# Tuning an antibody Fv against a hemerythrin domain-containing protein

The target, a hemerythrin domain-containing protein from Niveibacterium sp. (possibly one domain of it): MKRTAHLRPLSREHHAALRLASHLGQANSPEALEAAVADALALRPELLAHFRFEETVLIPELERFGEGTLVAQLRADHEVLIDFLASAPRMRRHAASFAQLLNEHVRFEERVLFPALEGHWDRNGHPPAWPQHAAGNDQDADMGADDGR

The starting antibody Fv: VH: DVQLQESGPSLVKPSQTLSLTCSVTGDSITSKLWSWIRKFPGNRLEYMGFVLDDVNREYNPSLKSRISITRDTSKNQYYLDLNSVTTEDTATYYCANADFDYWGQGTLVTVSA VL: DIVLTQSPATLSVTPGNSVSLSCRASQSIIVFLHWYQQKSHESPRLLIKYAFRRLSGIPSRFSGSGSGTDFTLSINSVETEDFGMYFCQQFKNLLGTFGGGTKLEIK

Structure prediction before any mutation:
Amino acid sequence: MKRTAHLRPLSREHHAALRLASHLGQANSPEALEAAVADALALRPELLAHFRFEETVLIPELERFGEGTLVAQLRADHEVLIDFLASAPRMRRHAASFAQLLNEHVRFEERVLFPALEGHWDRNGHPPAWPQHAAGNDQDADMGADDGR
Amino acid sequence: DVQLQESGPSLVKPSQTLSLTCSVTGDSITSKLWSWIRKFPGNRLEYMGFVLDDVNREYNPSLKSRISITRDTSKNQYYLDLNSVTTEDTATYYCANADFDYWGQGTLVTVSA
Amino acid sequence: DIVLTQSPATLSVTPGNSVSLSCRASQSIIVFLHWYQQKSHESPRLLIKYAFRRLSGIPSRFSGSGSGTDFTLSINSVETEDFGMYFCQQFKNLLGTFGGGTKLEIK
């Protein structure tokens, strides 16, 4: 029911990603769009670290459990999201699509990927050691990321 | 550079199994998607399916009961088997990598009595 | 089921003129659309990834645009080597599907 401790830091980071997706998707003026893109650029180091952690730590676990199709989806989403984050002009031109993909990607992780990992860990045992994630925002005590919203 | 090459028969009789091999050089077939695509007379392309590993395979629903895609990592090859072929399976068959930036040359397979 | 509809089916053009080829998806695929060229007796050649990203080695006269459901491949100043078939492919799902193609032919 509650997110396992191994995944809670990633779920906390999803709150900021979903807020960003909302700002990008609701931007209805040039000024609002520029503000949303600036927010994306400010969040970019944390998002890239988030994707890197998932690729280096979660993908080996998913592969060990035979979840290769989930890995393929994770990598494809990350490639496109990283490509958007690399270019402010691209984010401006495709803001609605970037927002949609970011939202759907977070939902995929919260509703499909993380439950699959948790199910496998429940059956086969949790990892004994967990690499520390680069967490600039450990002060979020109210972690309600289980909704994926 | 990645290179893919299809091999197998150019003529197959109706009701038989069409079996093709894709030989891959310049990359390992482990942990990546490897695809089969065919082009019919009249220039229509059909994505047939992929293999990723021993448990992760997906097939076009229109072919699901007749198709199998398998691999042999020791030979760095993957395979297409299409059962119970008809003349409507006459096509040029291609193998392709995960990103679709490398394709084999294609092999024409004719299904004829 | 994601259906891709390409239009027109055939496009006749005099070399030097510019053209646009259309691909429409039955539901949003965001930017998960590839464009291919296939000349006679050749394998498909990937031109554009993710609706807008031209591959290295593809001439700059090719460009892709669109997102969601409506996508365009543009060829500025068509050259004689550009004649052939053009396909779009979605891969929002891992089982990607192809459009019916557009034949680009000399006028």
């Amino acid at each position: 029911m509650k997110r396992t401790a191994h995944l809670r830091p990633l779920s906390r980071e999803h709150h900021a990603a979903l807020r960003l997706a909302s700002h990008l998707g609701q931007a209805n003026s040039p000024e609002a769009l520029e503000a949303a893109v600036a927010d994306a650029l400010a969040l970019r180091p944390e998002l890239l670290a988030h994707f890197r952690f998932e690729e280096t730590v979660l993908i080996p676990e998913l592969e060990r459990f035979g979840e290769g199709t989930l890995v393929a989806q994770l990598r494809a989403d990350h490639e496109v999201l990283i490509d958007f984050l690399a270019s402010a002009p691209r984010m401006r031109r495709h803001a609605a699509s970037f927002a949609q993909l970011l939202n759907e990607h977070v939902r995929f992780e919260e509703r499909v990927l993380f439950p699959a990992l948790e199910g496998h860990w429940d059956r086969n045992g949790h990892p004994p050691a967990w690499p520390q994630h680069a967490a600039g925002n450990d002060q979020d005590a109210d972690m309600g990321a289980d909704d994926g919203r | 550079d990645v290179q893919l090459q299809e091999s197998g028969p150019s003529l197959v009789k109706p009701s038989q199994t069409l079996s093709l091999t894709c030989s891959v050089t310049g990359d390992s077939i482990t942990s990546k998607l490897w695809s089969w695509i065919r082009k019919f007379p009249g220039n229509r392309l059909e994505y047939m399916g992929f293999v990723l590993d021993d448990v992760n395979r997906e097939y076009n629903p229109s072919l699901k009961s007749r198709i199998s895609i398998t691999r042999d990592t020791s030979k760095n090859q993957y395979y297409l088997d299409l059962n119970s072929v008809t003349t409507e399976d006459t096509a040029t068959y291609y193998c392709a990598n995960a990103d679709f930036d490398y394709w084999g040359q294609g092999t024409l397979v004719t299904v004829s009595a | 089921d994601i259906v891709l509809t390409q239009s027109p089916a055939t496009l006749s053009v005099t070399p030097g003129n510019s053209v646009s080829l259309s691909c429409r998806a039955s539901q949003s695929i965001i930017v998960f659309l590839h464009w291919y060229q296939q000349k006679s007796h050749e394998s498909p050649r990937l031109l554009i990834k993710y609706a807008f990203r031209r591959l290295s080695g593809i001439p700059s006269r090719f460009s892709g645009s669109g997102s969601g459901t409506d996508f365009t491949l543009s060829i500025n100043s068509v050259e004689t080597e550009d004649f052939g078939m053009y396909f779009c492919q979605q891969f929002k799902n891992l089982l990607g599907t192809f459009g019916g193609g557009t034949k680009l032919e000399i006028k």

The site is mostly helical. The light chain covers target V80, F84 and L101, a hydrophobic patch, and forms salt bridges with target E79 and E104. The heavy chain meets the target around G66, G68 and T69. Binder residues are labelled heavy or light and numbered sequentially along each chain, not by an antibody scheme.

All structures and outcomes here are computed predictions, unverified by experiment.

## Heavy L to M at position 33, light F to T at position 52

Q: These two mutations together: keep or toss, binding-wise?

A: Toss; predicted binding worsens. Heavy L33 only grazes target A72, while light F52 rests against target R90 and H94. The variant cannot be placed reliably on the target. Small threonine probably covers less of that surface than an aromatic ring, but the two effects cannot be separated.

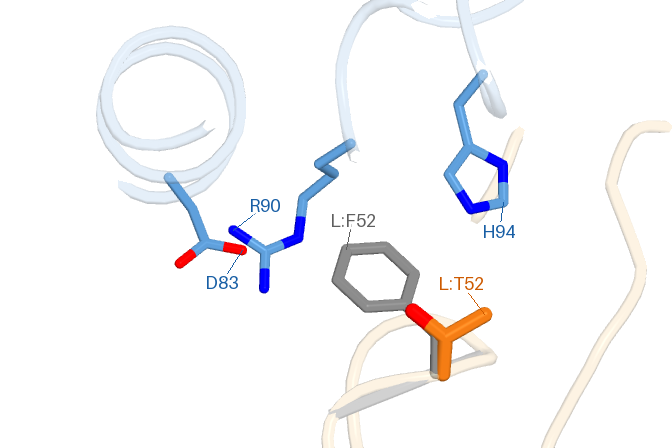
Light F to T at position 52, overlaid on the earlier pose, with the old side chain gray, the new one orange and target D83, R90 and H94 blue. In every panel, a dashed line is a polar contact in that particular model; a bond that most other predictions lack is treated as absent in the text.

## Heavy F to G at position 100

Q: Is complex formation favoured or disfavoured by glycine here?

A: Disfavoured, in the prediction. Heavy F100, in CDR-H3, has no consistent target contact, yet the variant lacks a dependable binding pose. Contacts do not explain this; the ring may support the antibody's own structure.

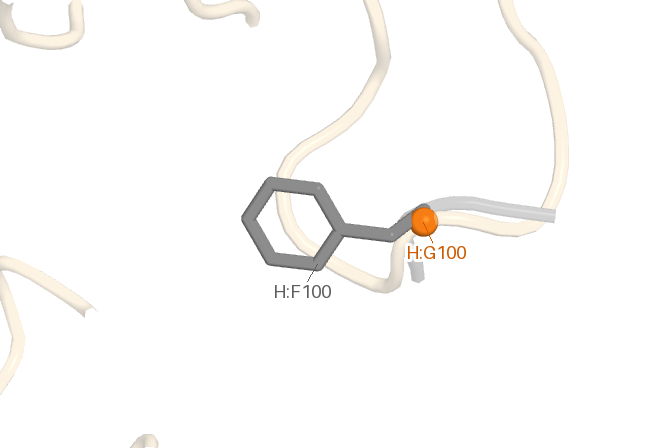
Heavy F to G at position 100, overlaid on the earlier pose, with no target residue close enough to draw.

## Heavy F to T at position 50, heavy D to L at position 53

Q: After both mutations, does the antibody bind more or less avidly?

A: Less avidly, the model suggests. In CDR-H2, heavy F50 brushes target T69 and heavy D53 brushes target G68. With a ring and a charge removed, the variant's placement is uncertain, and either mutation could be responsible.

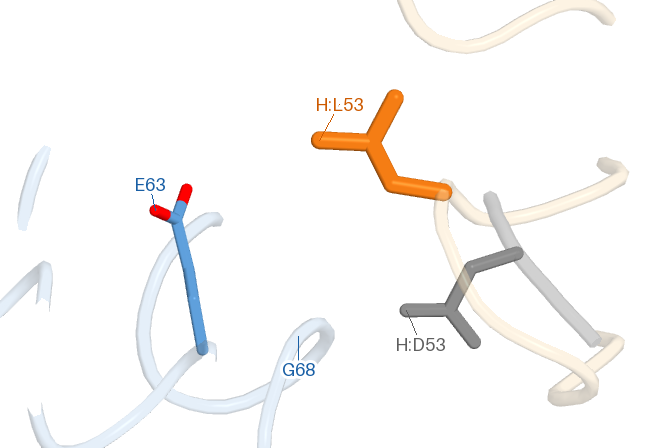
Heavy D to L at position 53, overlaid on the earlier pose, near target E63 and G68.

## Light L to I at position 94

Q: Suppose isoleucine were present. Would the antibody become a poorer binder?

A: Yes, a poorer one, by prediction. Light L94, in CDR-L3, nestles against target T69 and A72, whereas the variant has no clear pose. Isoleucine is the same size but branches nearer the backbone, so shape may matter here.

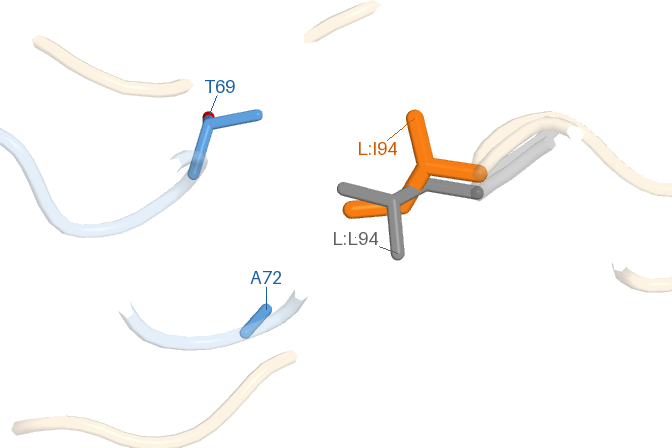
Light L to I at position 94, beside target T69 and A72.

## Light L to Y at position 94

Q: Pick the word for the tyrosine variant's binding: stronger or weaker?

A: Weaker, as modelled. Leucine's fit against target T69 and A72 gives way to an unresolved arrangement. A rigid ring with a polar tip may suit these small helix residues less well.

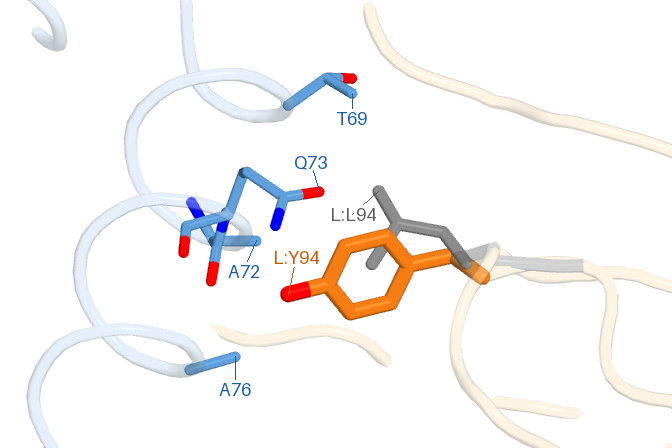
Light L to Y at position 94, with target T69, A72, Q73 and A76.

## Heavy V to R at position 55

Q: Arginine at this CDR-H2 position: keep or toss?

A: Keep; predicted binding improves, and this variant becomes the running best. Heavy V55 skims target G66, and arginine skims both target F65 and G66. Such faint contacts explain little, though a charged side chain may suit the interface rim better than a hydrophobic one.

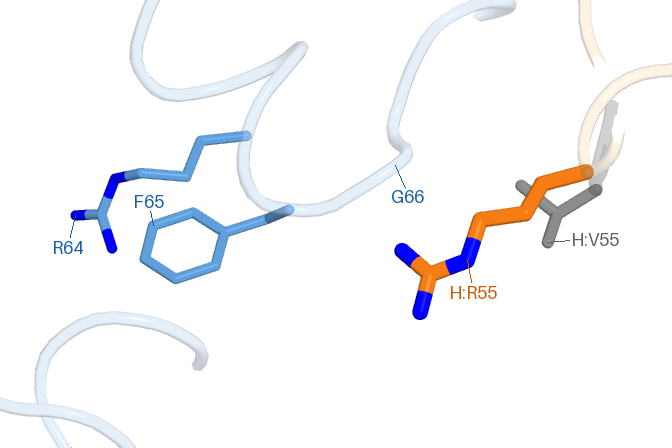
Heavy V to R at position 55, near target R64, F65 and G66.

## Light L to F at position 94

Q: Does phenylalanine here favour or disfavour complex formation?

A: It strongly disfavours it, by prediction. Leucine lies against target T69 and A72, but no trustworthy pose emerges with phenylalanine. This ring has no hydroxyl, which suggests that tyrosine's polar tip is not its only problem.

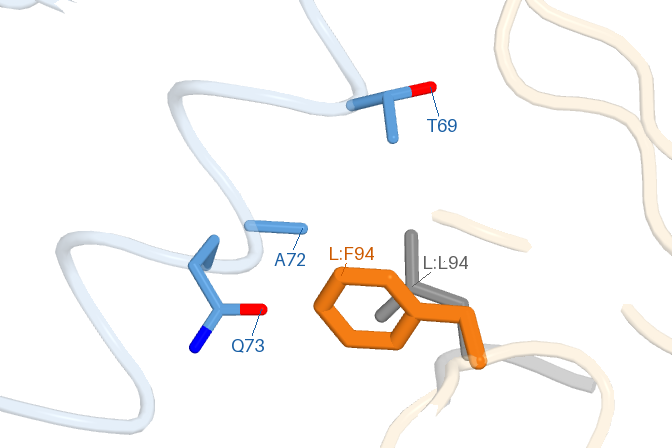
Light L to F at position 94, with target T69, A72 and Q73.

## Light L to M at position 94

Q: With methionine instead, does the antibody bind more or less avidly?

A: Far less avidly, the model suggests. Methionine is hydrophobic and flexible, yet no reliable arrangement replaces leucine's contact with target T69 and A72. Hydrophobicity alone seems insufficient, and light L94 stays.

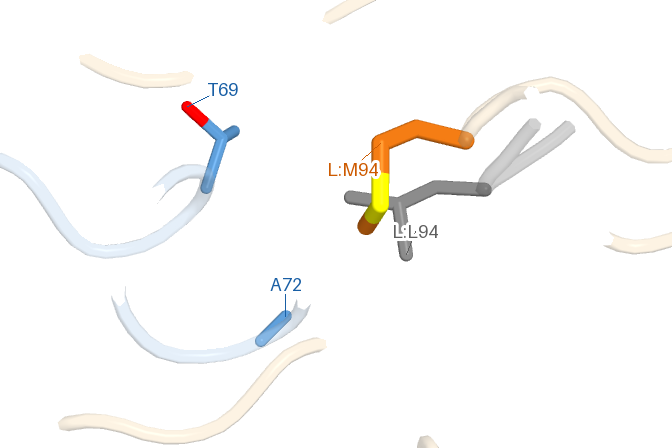
Light L to M at position 94, beside target T69 and A72.

## Light R to K at position 53

Q: Suppose lysine stood here. Would the antibody be a poorer binder?

A: No, it is predicted to be a better one, and the mutation joins the running best. Light R53, in CDR-L2, forms a salt bridge with target E79. Lysine instead lies against target D83 and pairs with its charge. Both side chains are positive, so the gain plausibly comes from how that charge is positioned.

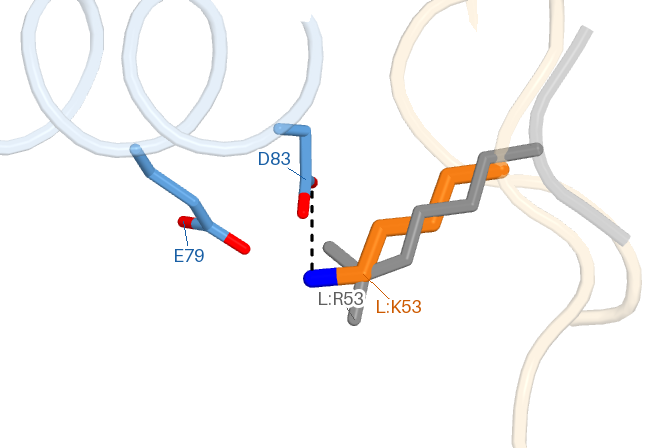
Light R to K at position 53, with target E79 and D83.

## Light V to A at position 31, light F to Y at position 52

Q: Which word fits this double variant's binding: stronger or weaker?

A: Much weaker, as computed. In the running best, light V31 lightly touches target V80 and S97, while light F52 sits against target D83, F84 and R90. The variant's pose is uncertain. Alanine may leave a gap, or the added hydroxyl may crowd its neighbours, but neither mutation is tested alone.

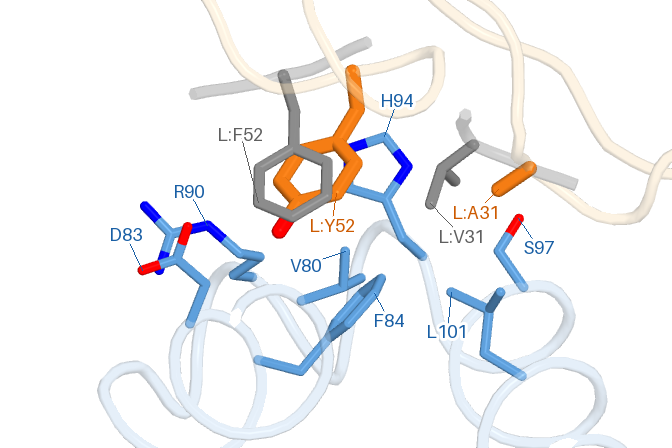
Light V to A at position 31 and F to Y at position 52, with target residues including V80, D83, F84, R90 and S97.

## Light L to F at position 94, alongside light K53

Q: Phenylalanine in this newer background: keep or toss?

A: Toss; modelled binding worsens. This time the ring has a defined place, retaining leucine's contacts with target T69 and A72 and adding target Q73. The contacts do not explain the loss, but they show that touching more residues need not mean fitting better.

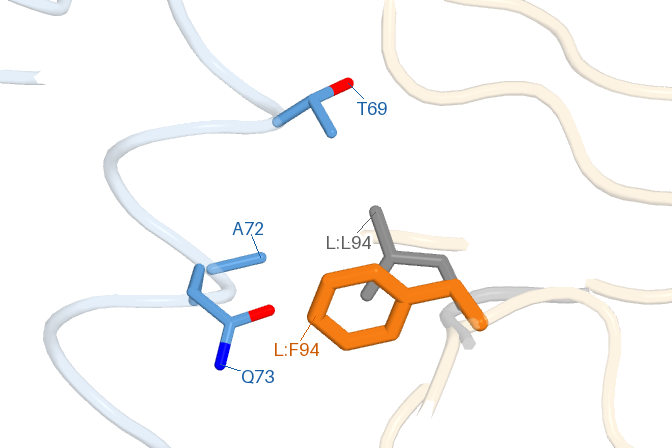
Light L to F at position 94, beside target T69, A72 and Q73.

## Heavy L to N at position 52

Q: Is complex formation favoured or disfavoured by asparagine here?

A: Favoured, in the prediction, giving a new running best. Both side chains lie against target G68, and the differences appear elsewhere. Light S28 gains a hydrogen bond to target Q100, light V31 settles against target V80, and light Y50 against target A76. Heavy D99 no longer sits near the like charge of target E79. In exchange, light F52 loses target F84 and light L94 loses target A72. A shift in how the whole antibody sits may account for the gain.

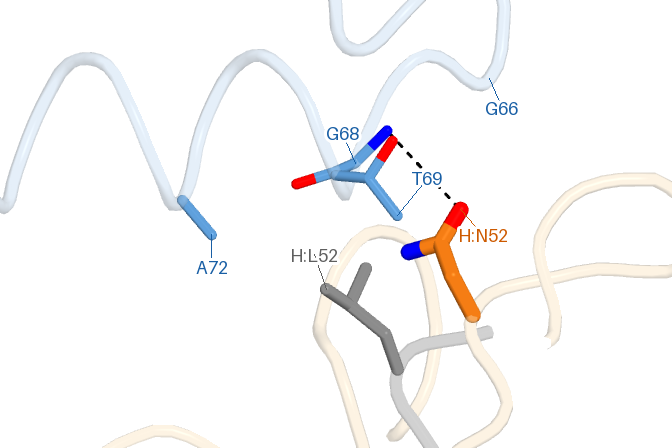
Heavy L to N at position 52, with target G66, G68, T69 and A72.

## Light K to R at position 53

Q: After a return to arginine, does the antibody bind more or less avidly?

A: Less avidly, by prediction, so lysine stays. Light K53 now forms salt bridges with both target E79 and D83 and leans on the latter. Arginine keeps both bridges but leans on target E79. Lysine's advantage in both backgrounds therefore seems a matter of fit.

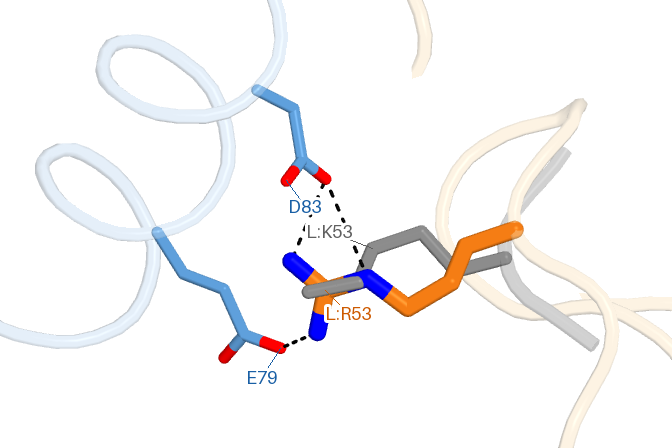
Light K to R at position 53, with target E79 and D83.

## Light L to M at position 55, light F to V at position 91

Q: Suppose both mutations were present. Would the antibody become a poorer binder?

A: No, a better one, as modelled, and both enter the running best. Neither position contacts the target consistently, before or after. Elsewhere, the backbone of light G68 gains a hydrogen bond to target S97, while light Y50 loses target A76 and light F52 loses target D83. The effect is probably indirect, perhaps through repacking within the antibody, and neither mutation can be credited alone.

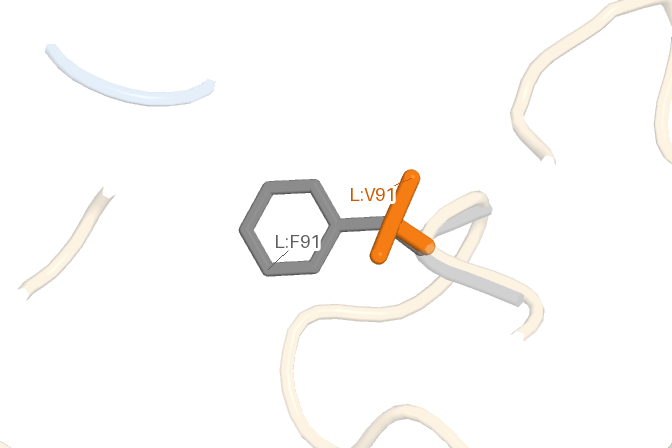
Light F to V at position 91, with no target residue close enough to draw.

## Heavy R to Y at position 55, heavy N to Y at position 56

Q: Pick the word for binding with these two tyrosines: stronger or weaker?

A: Weaker, by prediction, so the running best stands. Heavy Y55 loses arginine's faint contact with target F65 and G66. Heavy Y56 still meets target T69 but lacks asparagine's hydrogen bond to the backbone of target G66. The bond between light G68 and target S97 also disappears. These lost bonds are a plausible cause, though the two mutations cannot be separated.

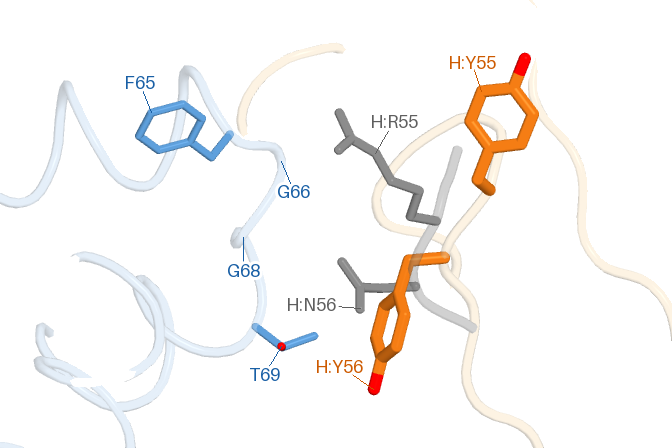
Heavy R to Y at position 55 and N to Y at position 56, with target F65, G66, G68 and T69.

## The overall best design

Its sequence: VH: DVQLQESGPSLVKPSQTLSLTCSVTGDSITSKLWSWIRKFPGNRLEYMGFVNDDRNREYNPSLKSRISITRDTSKNQYYLDLNSVTTEDTATYYCANADFDYWGQGTLVTVSA VL: DIVLTQSPATLSVTPGNSVSLSCRASQSIIVFLHWYQQKSHESPRLLIKYAFKRMSGIPSRFSGSGSGTDFTLSINSVETEDFGMYFCQQVKNLLGTFGGGTKLEIK

The heavy chain carries L to N at position 52 and V to R at position 55. The light chain carries R to K at position 53, L to M at position 55 and F to V at position 91. Predicted binding is far better than at the start, and the interface is modelled with confidence.

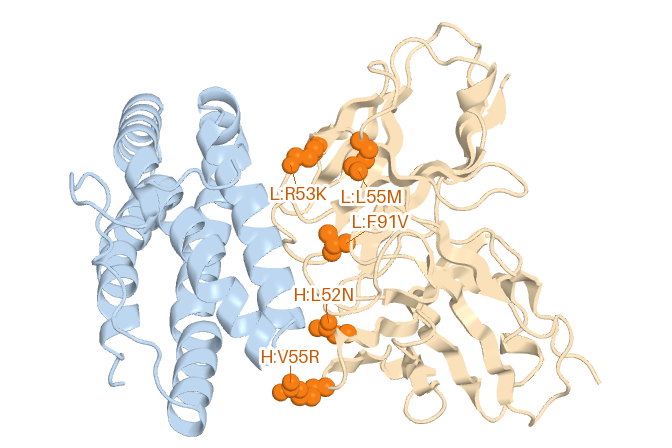
The final complex, with the target pale blue, the binder pale orange and side chains that differ from the start as orange spheres.

## What this target wants

The predictions favour a hydrophobic centre supplied by the light chain. Light I30, V31, F32 and Y50 together cover target V80, F84 and L101, while light F52 lies against target R90 and H94. Positive side chains meet the surrounding acids: light K49 pairs with target E79, light K92 with target E104, and light K53, preferred over arginine, with target E79 and D83.

Small polar groups hold the edges. Heavy N56 bonds to the backbone of target G66, light S28 to target Q100, and light S67 and G68 to target S97. Target T69 takes hydrophobic contact from heavy F50 and light L94, and target A72 from heavy L33. The predictions also favour polar heavy N52 and R55, and light M55 with V91 as a pair, although these make little direct contact.

They argue against isoleucine, methionine, phenylalanine or tyrosine at light 94, and against glycine at heavy 100. Replacing light F52, heavy F50 or heavy N56 also looks risky, though that evidence comes only from paired mutations.